Student: The target is osmotically inducible protein OsmC from Puniceicoccales.

Target sequence: MVQMTVKYEGALRCKVSHEPSGQSFNTDAPIDNNGKGEAASPTDLCAAALGSCMATIIGMQMEKLGFDLTGMRIEVNKEMSNYKPRRIIKLSTEIWLPGKFDDITKRKIINAAKGCPVHHSLSSEIDKPVLIHWQ

Starting nanobody, numbered sequentially: QVQLQESGGGLVQAGGSLRLSCAASGRTDAIVIMAWFRQTPGKEREFVAAIRIGSGSTLYADSVKGRLTISRGNAKNTVSLQMNVLKPDDTAVYYCAAVIKDGYVYEAYWGQGTQVTVSS

Backbone model:
């Protein structure tokens, strides 16, 4: 069990603490929702969670097989509804991997990506396509 | 795997025309989109045109509308880019791309590129 502590500090800002490590970070509301846009918003954290989860699960699974994927780059684009209720409607993930792979290895990378816990945990109503760019 | 081979590039005078072709081989039955991109030295690769294989619907970058046309080629698993009224600004390496769908996971494959040079 992991405890997270969130303190509202006013002005639509929060301090988020990860209790096991003692690390913390701030959130802010975006400029288009009455914030200053000086830190990631709560819905931006959903995108960051998805991208970091993809990189981590692919890295973990493929490094067990002897591949060095240092330099893997992931971009996640977040789209919000233009209607109520305000929600994330799409999180598009794009992945660039260092190097070329044969067909068997490409399938292993795809299978690793399909194991991403954040992708499985985020609402099925969010469109979450994953695009892998092969060299 | 999908392999892509571009052809039809070359040198042409401004105002001229070229027709690029891209042939896909390998696991072509899963291709959902084919597209053309282009790249000039020192710049990022830029979208030119795409065609959705199932519906045939097309999408174009604003900079090429009315001059460049993407279509299915005569041979199976080919697409063409008809390039009319060419300008020196169209000089670039043109890359074919194919997108394969496997559920929510997509794969993009890229060709090696073909040079188009438009002289003034």
């Amino acid at each position: 069990m992991v405890q997270m502590t969130v303190k509202y500090e006013g002005a639509l800002r929060c301090k988020v603490s990860h209790e096991p490590s003692g690390q913390s970070f701030n959130t802010d509301a975006p400029i288009d929702n009455n914030g200053k846009g000086e830190a990631a918003s709560p819905t931006d954290l959903c995108a960051a969670a998805l991208g970091s989860c993809m990189a981590t699960i692919i890295g973990m699974q493929m490094e067990k097989l002897g591949f060095d994927l240092t330099g893997m780059r992931i971009e996640v684009n977040k789209e919000m509804s233009n209607y109520k209720p305000r929600r994330i409607i799409k999180l598009s993930t794009e992945i660039w991997l260092p190097g070329k792979f044969d067909d068997i290895t490409k399938r292993k990378i795809i299978n690793a990506a399909k194991g991403c816990p954040v992708h499985h945990s985020l609402s099925s109503e969010i469109d979450k396509p994953v695009l892998i760019h092969w060299q | 795997q999908v392999q892509l081979q571009e052809s039809g590039g070359g040198l042409v005078q401004a105002g001229g025309s070229l027709r690029l072709s891209c042939a896909a081989s390998g696991r072509t039955d899963a291709i959902v989109i084919m597209a053309w991109f282009r790249q000039t030295p020192g710049k990022e690769r830029e979208f030119v045109a795409a065609i959705r294989i199932g519906s045939g619907s097309t999408l174009y970058a604003d900079s090429v509308k009315g001059r460049l046309t993407i279509s299915r080629g005569n041979a199976k698993n080919t697409v063409s880019l008809q390039m009319n009224v060419l300008k020196p600004d169209d000089t670039a390496v043109y890359y074919c791309a194919a997108v394969i769908k496997d559920g929510y996971v997509y794969e993009a494959y890229w060709g090696q590129g073909t040079q188009v040079t438009v002289s003034s």

Tutor: All structures and binding effects here are computed estimates, with no experimental test behind them.

Student: What happens when the binder's Glu107, in CDR3, goes to Val?

Tutor: The mutation is predicted to be strongly deleterious. Glu107 forms a salt bridge with the target's Arg107, lies against its Ile110 and Trp134, and hydrogen-bonds to that tryptophan. The variant has no reliable binding pose, perhaps because valine offers neither charge nor a polar side chain.

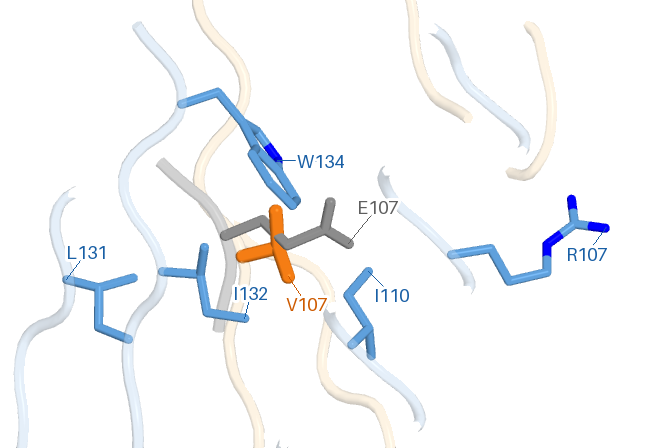
Glu107 to Val near the target's Arg107, Ile110 and Trp134, with the old side chain gray, the new one orange and target residues blue. Dashes in these pictures mark polar contacts in a single prediction; the text counts only contacts that most of the models share.

Student: And Tyr104 to Thr, in the same loop?

Tutor: That is predicted to be neutral. Tyrosine rests on the target's His119 and Val130, with a backbone hydrogen bond to Val130, whereas threonine only grazes its Lys114. The binder's Asp102 loses a salt bridge to Lys114, and its Tyr106 leaves the target's Pro129. However, binder Val105 gains the target's Val130 and Ile132, which may compensate.

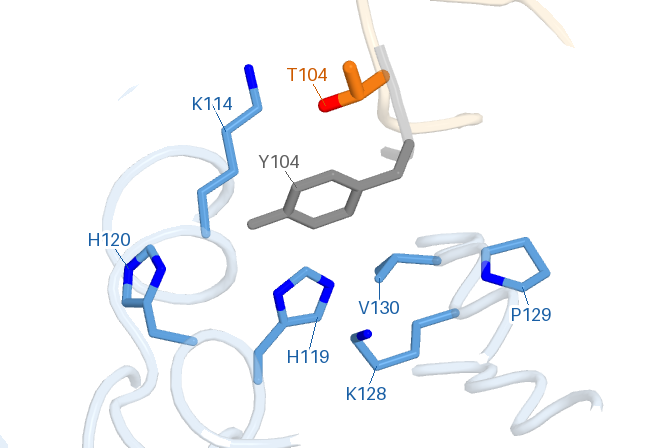
Tyr104 to Thr, with the target's Lys114, His119 and Val130.

Student: What about Asp102 to Tyr, Tyr104 to His and Ala108 to His together?

Tutor: The combination is predicted to be deleterious. Tyr102 gives up the salt bridge and finds no lasting partner. His104 retains the backbone bond but loses the packing on the target's His119 and Val130. His108, like alanine, bonds through its backbone to the target's Ile132 and Trp134 and touches its His133. No single mutation can be blamed.

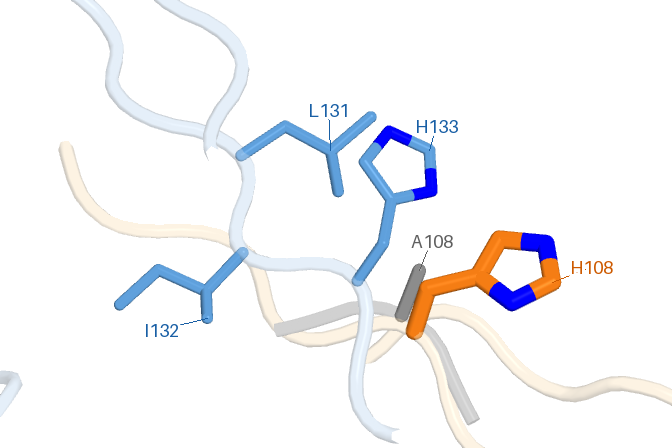
Ala108 to His beside the target's Leu131, Ile132 and His133.

Student: How does Tyr106 to Leu fare?

Tutor: A deleterious effect is predicted. Leucine preserves the backbone hydrogen bonds to the target's Val130 and Ile132 and the contact with its Leu131, but misses its Pro129. Binder Val105 picks up the target's Ile132, yet the broad aromatic ring seems to cover this strand better.

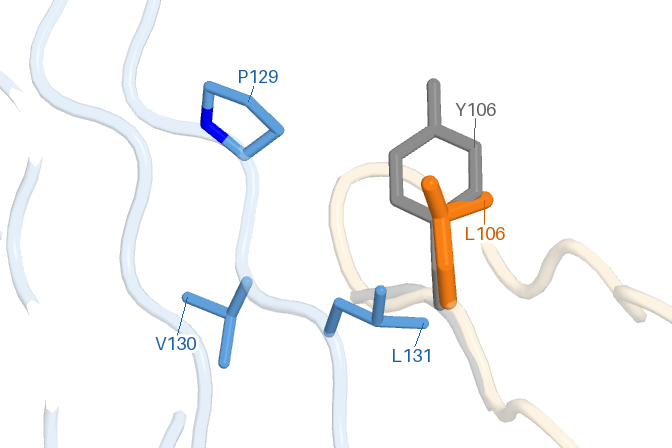
Tyr106 to Leu, with the target's Pro129, Val130 and Leu131.

Student: Suppose we combine Val105 to Leu, Tyr106 to Pro and Tyr109 to Asn.

Tutor: This is predicted to be highly deleterious, and no dependable pose emerges. In the parent, Val105 sits against the target's helical Ile110 and Lys114, and Tyr109 against its Trp134. Proline lacks a backbone NH, so it could disrupt strand pairing at binder position 106, though the three effects cannot be separated.

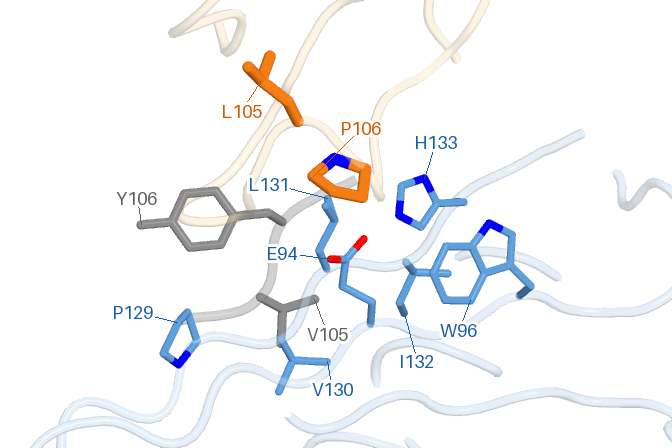
Tyr106 to Pro and Val105 to Leu, overlaid on the parent's pose near the target's Val130, Leu131 and Ile132.

Student: What does Tyr104 to Pro do?

Tutor: It is predicted to be beneficial, and this variant becomes the parent. Proline trades tyrosine's contacts with the target's His119 and Val130 for packing on its Lys114. Binder Val105 gains the target's Val130 and Ile132, while binder Asp102 loses its bridge to Lys114. Threonine causes similar shifts without a benefit, so proline's closer packing or rigidity may make the difference.

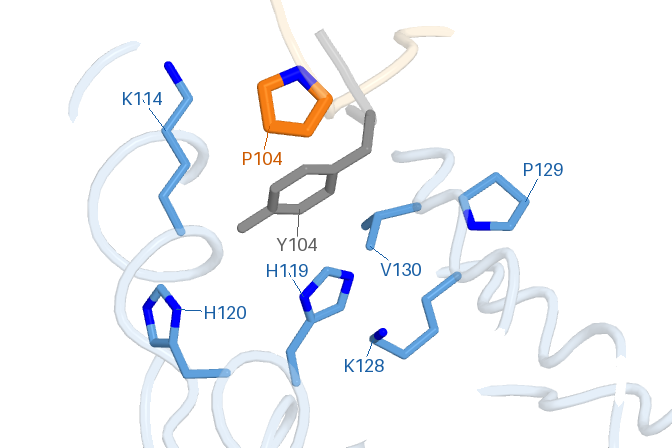
Tyr104 to Pro, with the target's Lys114, His119 and Val130.

Student: On that parent, what about Ala108 to Leu?

Tutor: The prediction is deleterious. Here alanine touches the target's Leu131 and His133 and bonds to the backbone of its Ile132 and Trp134; leucine keeps only the Ile132 bond. Binder Trp110 also loses a hydrogen bond to His133. Further back, binder Pro104 moves from the target's Lys114 to its His119 and Val130, Val105 leaves Val130, and Asp102 regains Lys114. The added bulk appears to reseat this particular loop.

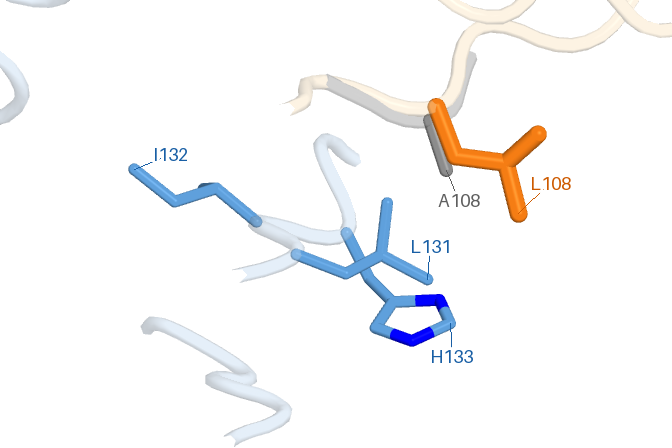
Ala108 to Leu beside the target's Leu131, Ile132 and His133.

Student: And Val99 to Phe, earlier in CDR3?

Tutor: That is predicted to be strongly deleterious, leaving no trustworthy pose. Valine only brushes the target's Leu131, so lost contacts explain little. A large ring might crowd the interface or distort the loop's base.

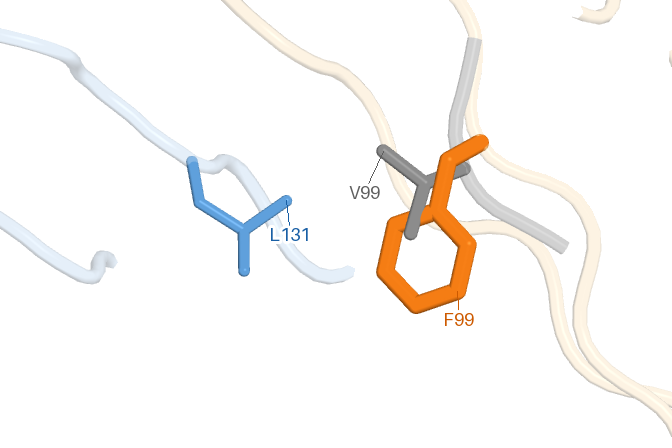
Val99 to Phe near the target's Leu131.

Student: What if the binder's Glu107 goes to Arg?

Tutor: A severely deleterious effect is predicted, again without a credible pose. In this parent, glutamate contacts the target's Ile110 and Trp134 and hydrogen-bonds to the latter. Arginine would bring positive charge near the target's Lys106 and Arg107, making repulsion a plausible cause.

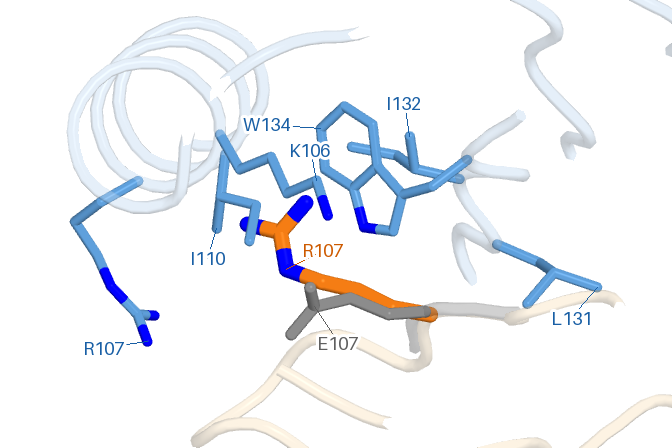
Glu107 to Arg, overlaid on the parent's pose near the target's Lys106, Arg107, Ile110 and Trp134.

Student: How about Asp102 to Glu, Pro104 to Lys and Tyr109 to Trp?

Tutor: Together they are predicted to be strongly deleterious. The parent's Asp102 pairs with the target's Arg107, while Pro104 and Tyr109 rest on the target's Lys114 and Trp134, respectively. The variant's placement is too uncertain to read contacts from. Lysine beside Lys114 could be unfavorable, but the other mutations may contribute.

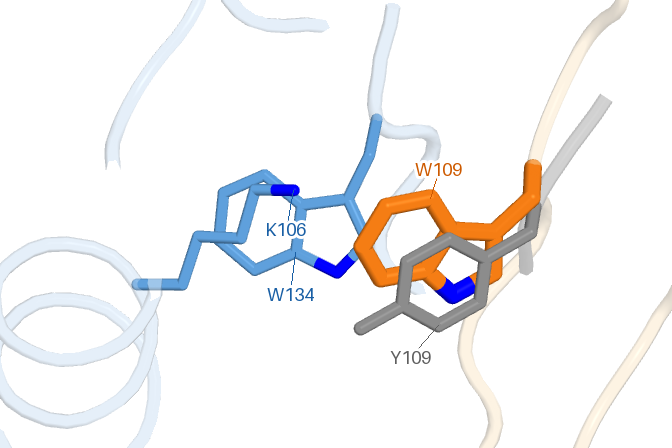
Tyr109 to Trp, with the target's Lys106 and Trp134.

Student: What comes of Ala108 to Pro?

Tutor: It is predicted to be highly deleterious, with no well-defined pose. Alanine's backbone pairs with the target's Ile132 and Trp134. Proline cannot donate a backbone hydrogen bond, so it probably breaks that pairing.

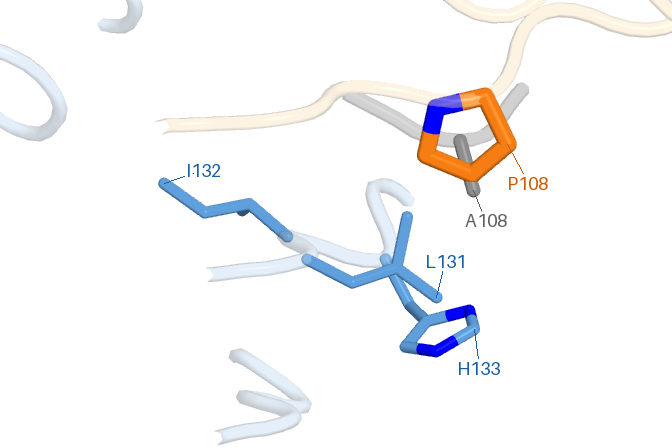
Ala108 to Pro beside the target's Leu131, Ile132 and His133.

Student: And Tyr106 to Lys, Glu107 to Pro and Tyr109 to Gln at once?

Tutor: This set is predicted to be strongly deleterious and yields no reliable pose. It replaces binder side chains covering the target's Val130, Leu131, Ile110 and Trp134, and puts proline within the paired stretch. Any of these changes could matter.

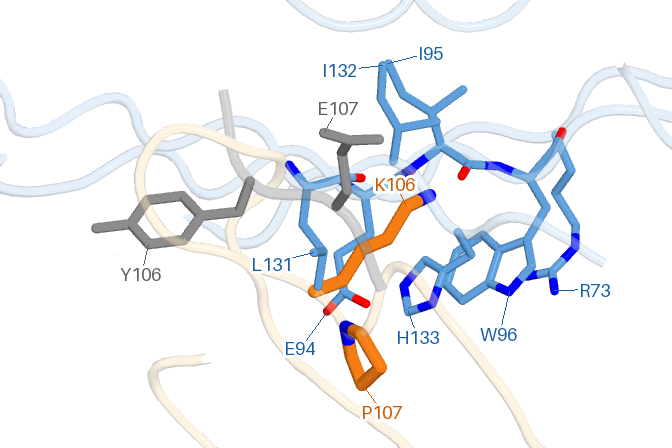
Glu107 to Pro and Tyr106 to Lys, overlaid on the parent's pose near the target's Leu131, Ile132 and His133.

Student: What about the binder's Glu107 to Asn?

Tutor: The mutation is predicted to be deleterious, though less so than valine or arginine. Asparagine keeps the packing on the target's Ile110 and Trp134 and the hydrogen bond, and binder Asp102 regains the target's Lys114. Those contacts do not explain the decline; negative charge may simply suit this basic neighborhood.

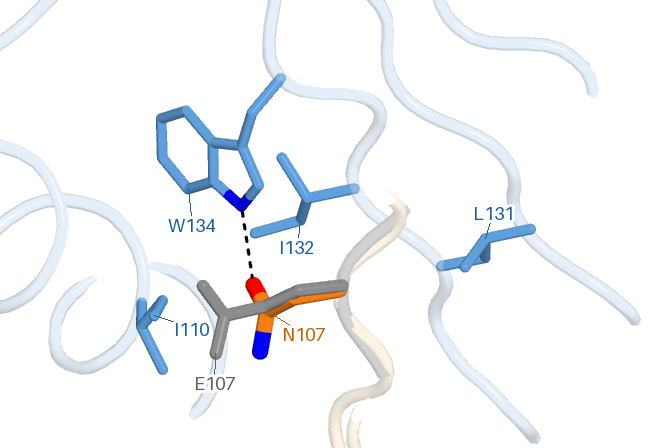
Glu107 to Asn, with the target's Ile110 and Trp134.

Student: What does Tyr106 to Lys do by itself?

Tutor: Even alone, it is predicted to be strongly deleterious. The backbone bonds to the target's Val130 and Ile132 survive, as does contact with its Leu131, but packing on Val130 disappears. As with leucine, backbone pairing seems insufficient without the ring, and a charge may suit this nonpolar patch especially poorly.

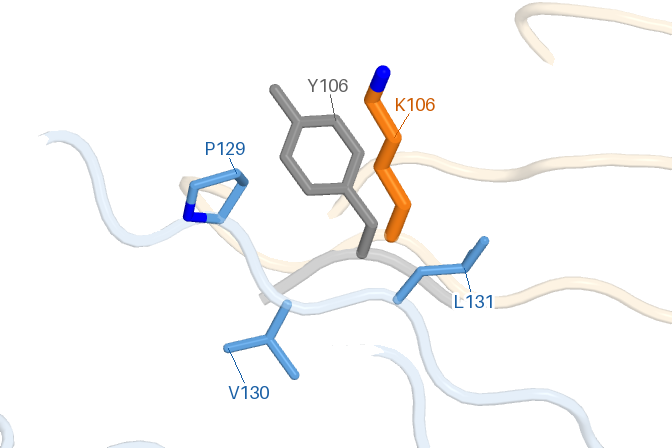
Tyr106 to Lys, with the target's Pro129, Val130 and Leu131.

Student: And Pro104 to Arg?

Tutor: The predicted effect is deleterious. Proline's contact with the target's Lys114 vanishes, arginine settles on nothing, and binder Ala108 loses the target's Leu131. A flexible, positive side chain is probably a poor neighbor for that lysine.

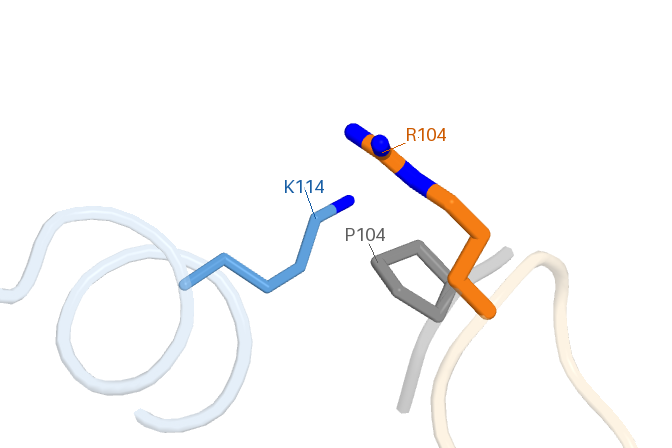
Pro104 to Arg near the target's Lys114.

Student: How does Val105 to Ile turn out?

Tutor: It is predicted to be beneficial and joins Pro104 in the parent. Isoleucine keeps valine's contacts with the target's Ile110, Val130 and Ile132 and also reaches its Ala113. The extra carbon likely fills the hydrophobic space between helix and strand more fully.

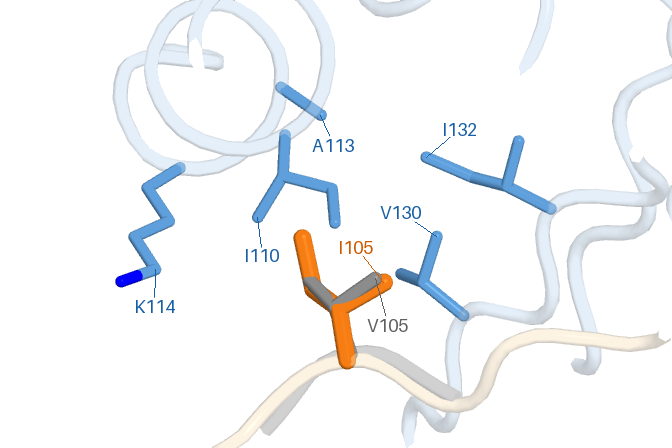
Val105 to Ile among the target's Ile110, Ala113, Val130 and Ile132.

Student: What about Ile31 to Leu in CDR1, with Pro104 to Tyr and Ala108 to Leu?

Tutor: The combination is predicted to be beneficial, so all three are kept. Neither residue at binder position 31 makes persistent target contact. Tyr104 leaves the target's Lys114 and recovers its His119 and Val130, including the backbone bond. Leu108 loses the target's Leu131 but keeps its His133 and the backbone bonds to Ile132 and Trp134.

Binder Ile105 exchanges the target's Ala113 and Ile132 for Lys114, binder Tyr109 gains the target's Lys106, and binder Trp110 loses its bond to His133. Since Ala108 to Leu alone is predicted to be deleterious in an earlier parent, context seems to matter, but no single mutation earns the credit.

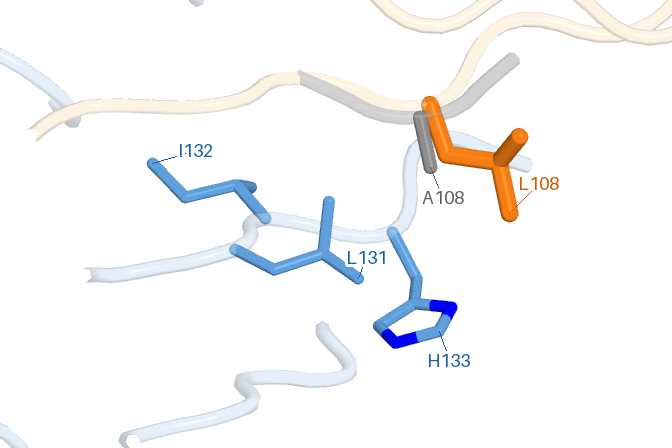
Ala108 to Leu in the triple variant, beside the target's Leu131, Ile132 and His133.

Student: Which design is best overall?

Tutor: That last variant, which is predicted to bind far better than the start, with a confidently modeled interface. Its net mutations are Ile31 to Leu, Val105 to Ile and Ala108 to Leu.

Final sequence: QVQLQESGGGLVQAGGSLRLSCAASGRTDALVIMAWFRQTPGKEREFVAAIRIGSGSTLYADSVKGRLTISRGNAKNTVSLQMNVLKPDDTAVYYCAAVIKDGYIYELYWGQGTQVTVSS

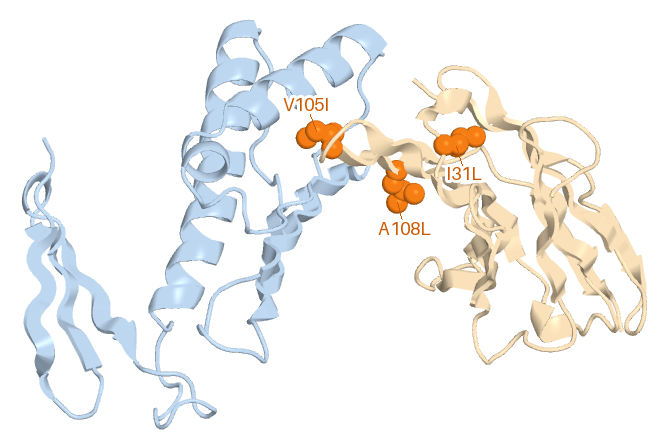
The final complex, with the target pale blue, the binder pale orange and side chains differing from the start as orange spheres.

Student: So what does this target want from a binder?

Tutor: The predictions favor a CDR3 whose positions 104 to 109 carry the interface, pairing backbone to backbone with the target's Val130, Ile132 and Trp134. On the binder, they favor tyrosine or proline at 104, depending on context, isoleucine at 105 between helix and strand, and tyrosine at 106 over the strand's nonpolar surface. Glutamate suits 107, where the final model shows it bridging to the target's Arg107 and hydrogen-bonding to its Trp134. Position 108 takes alanine or, in the final setting, leucine. Tyr109 covers the target's Lys106 and Trp134, though it is never varied alone.

The predictions disfavor positive charge at binder positions 104, 106 and 107, phenylalanine at 99, and proline within the paired stretch, most clearly at 108.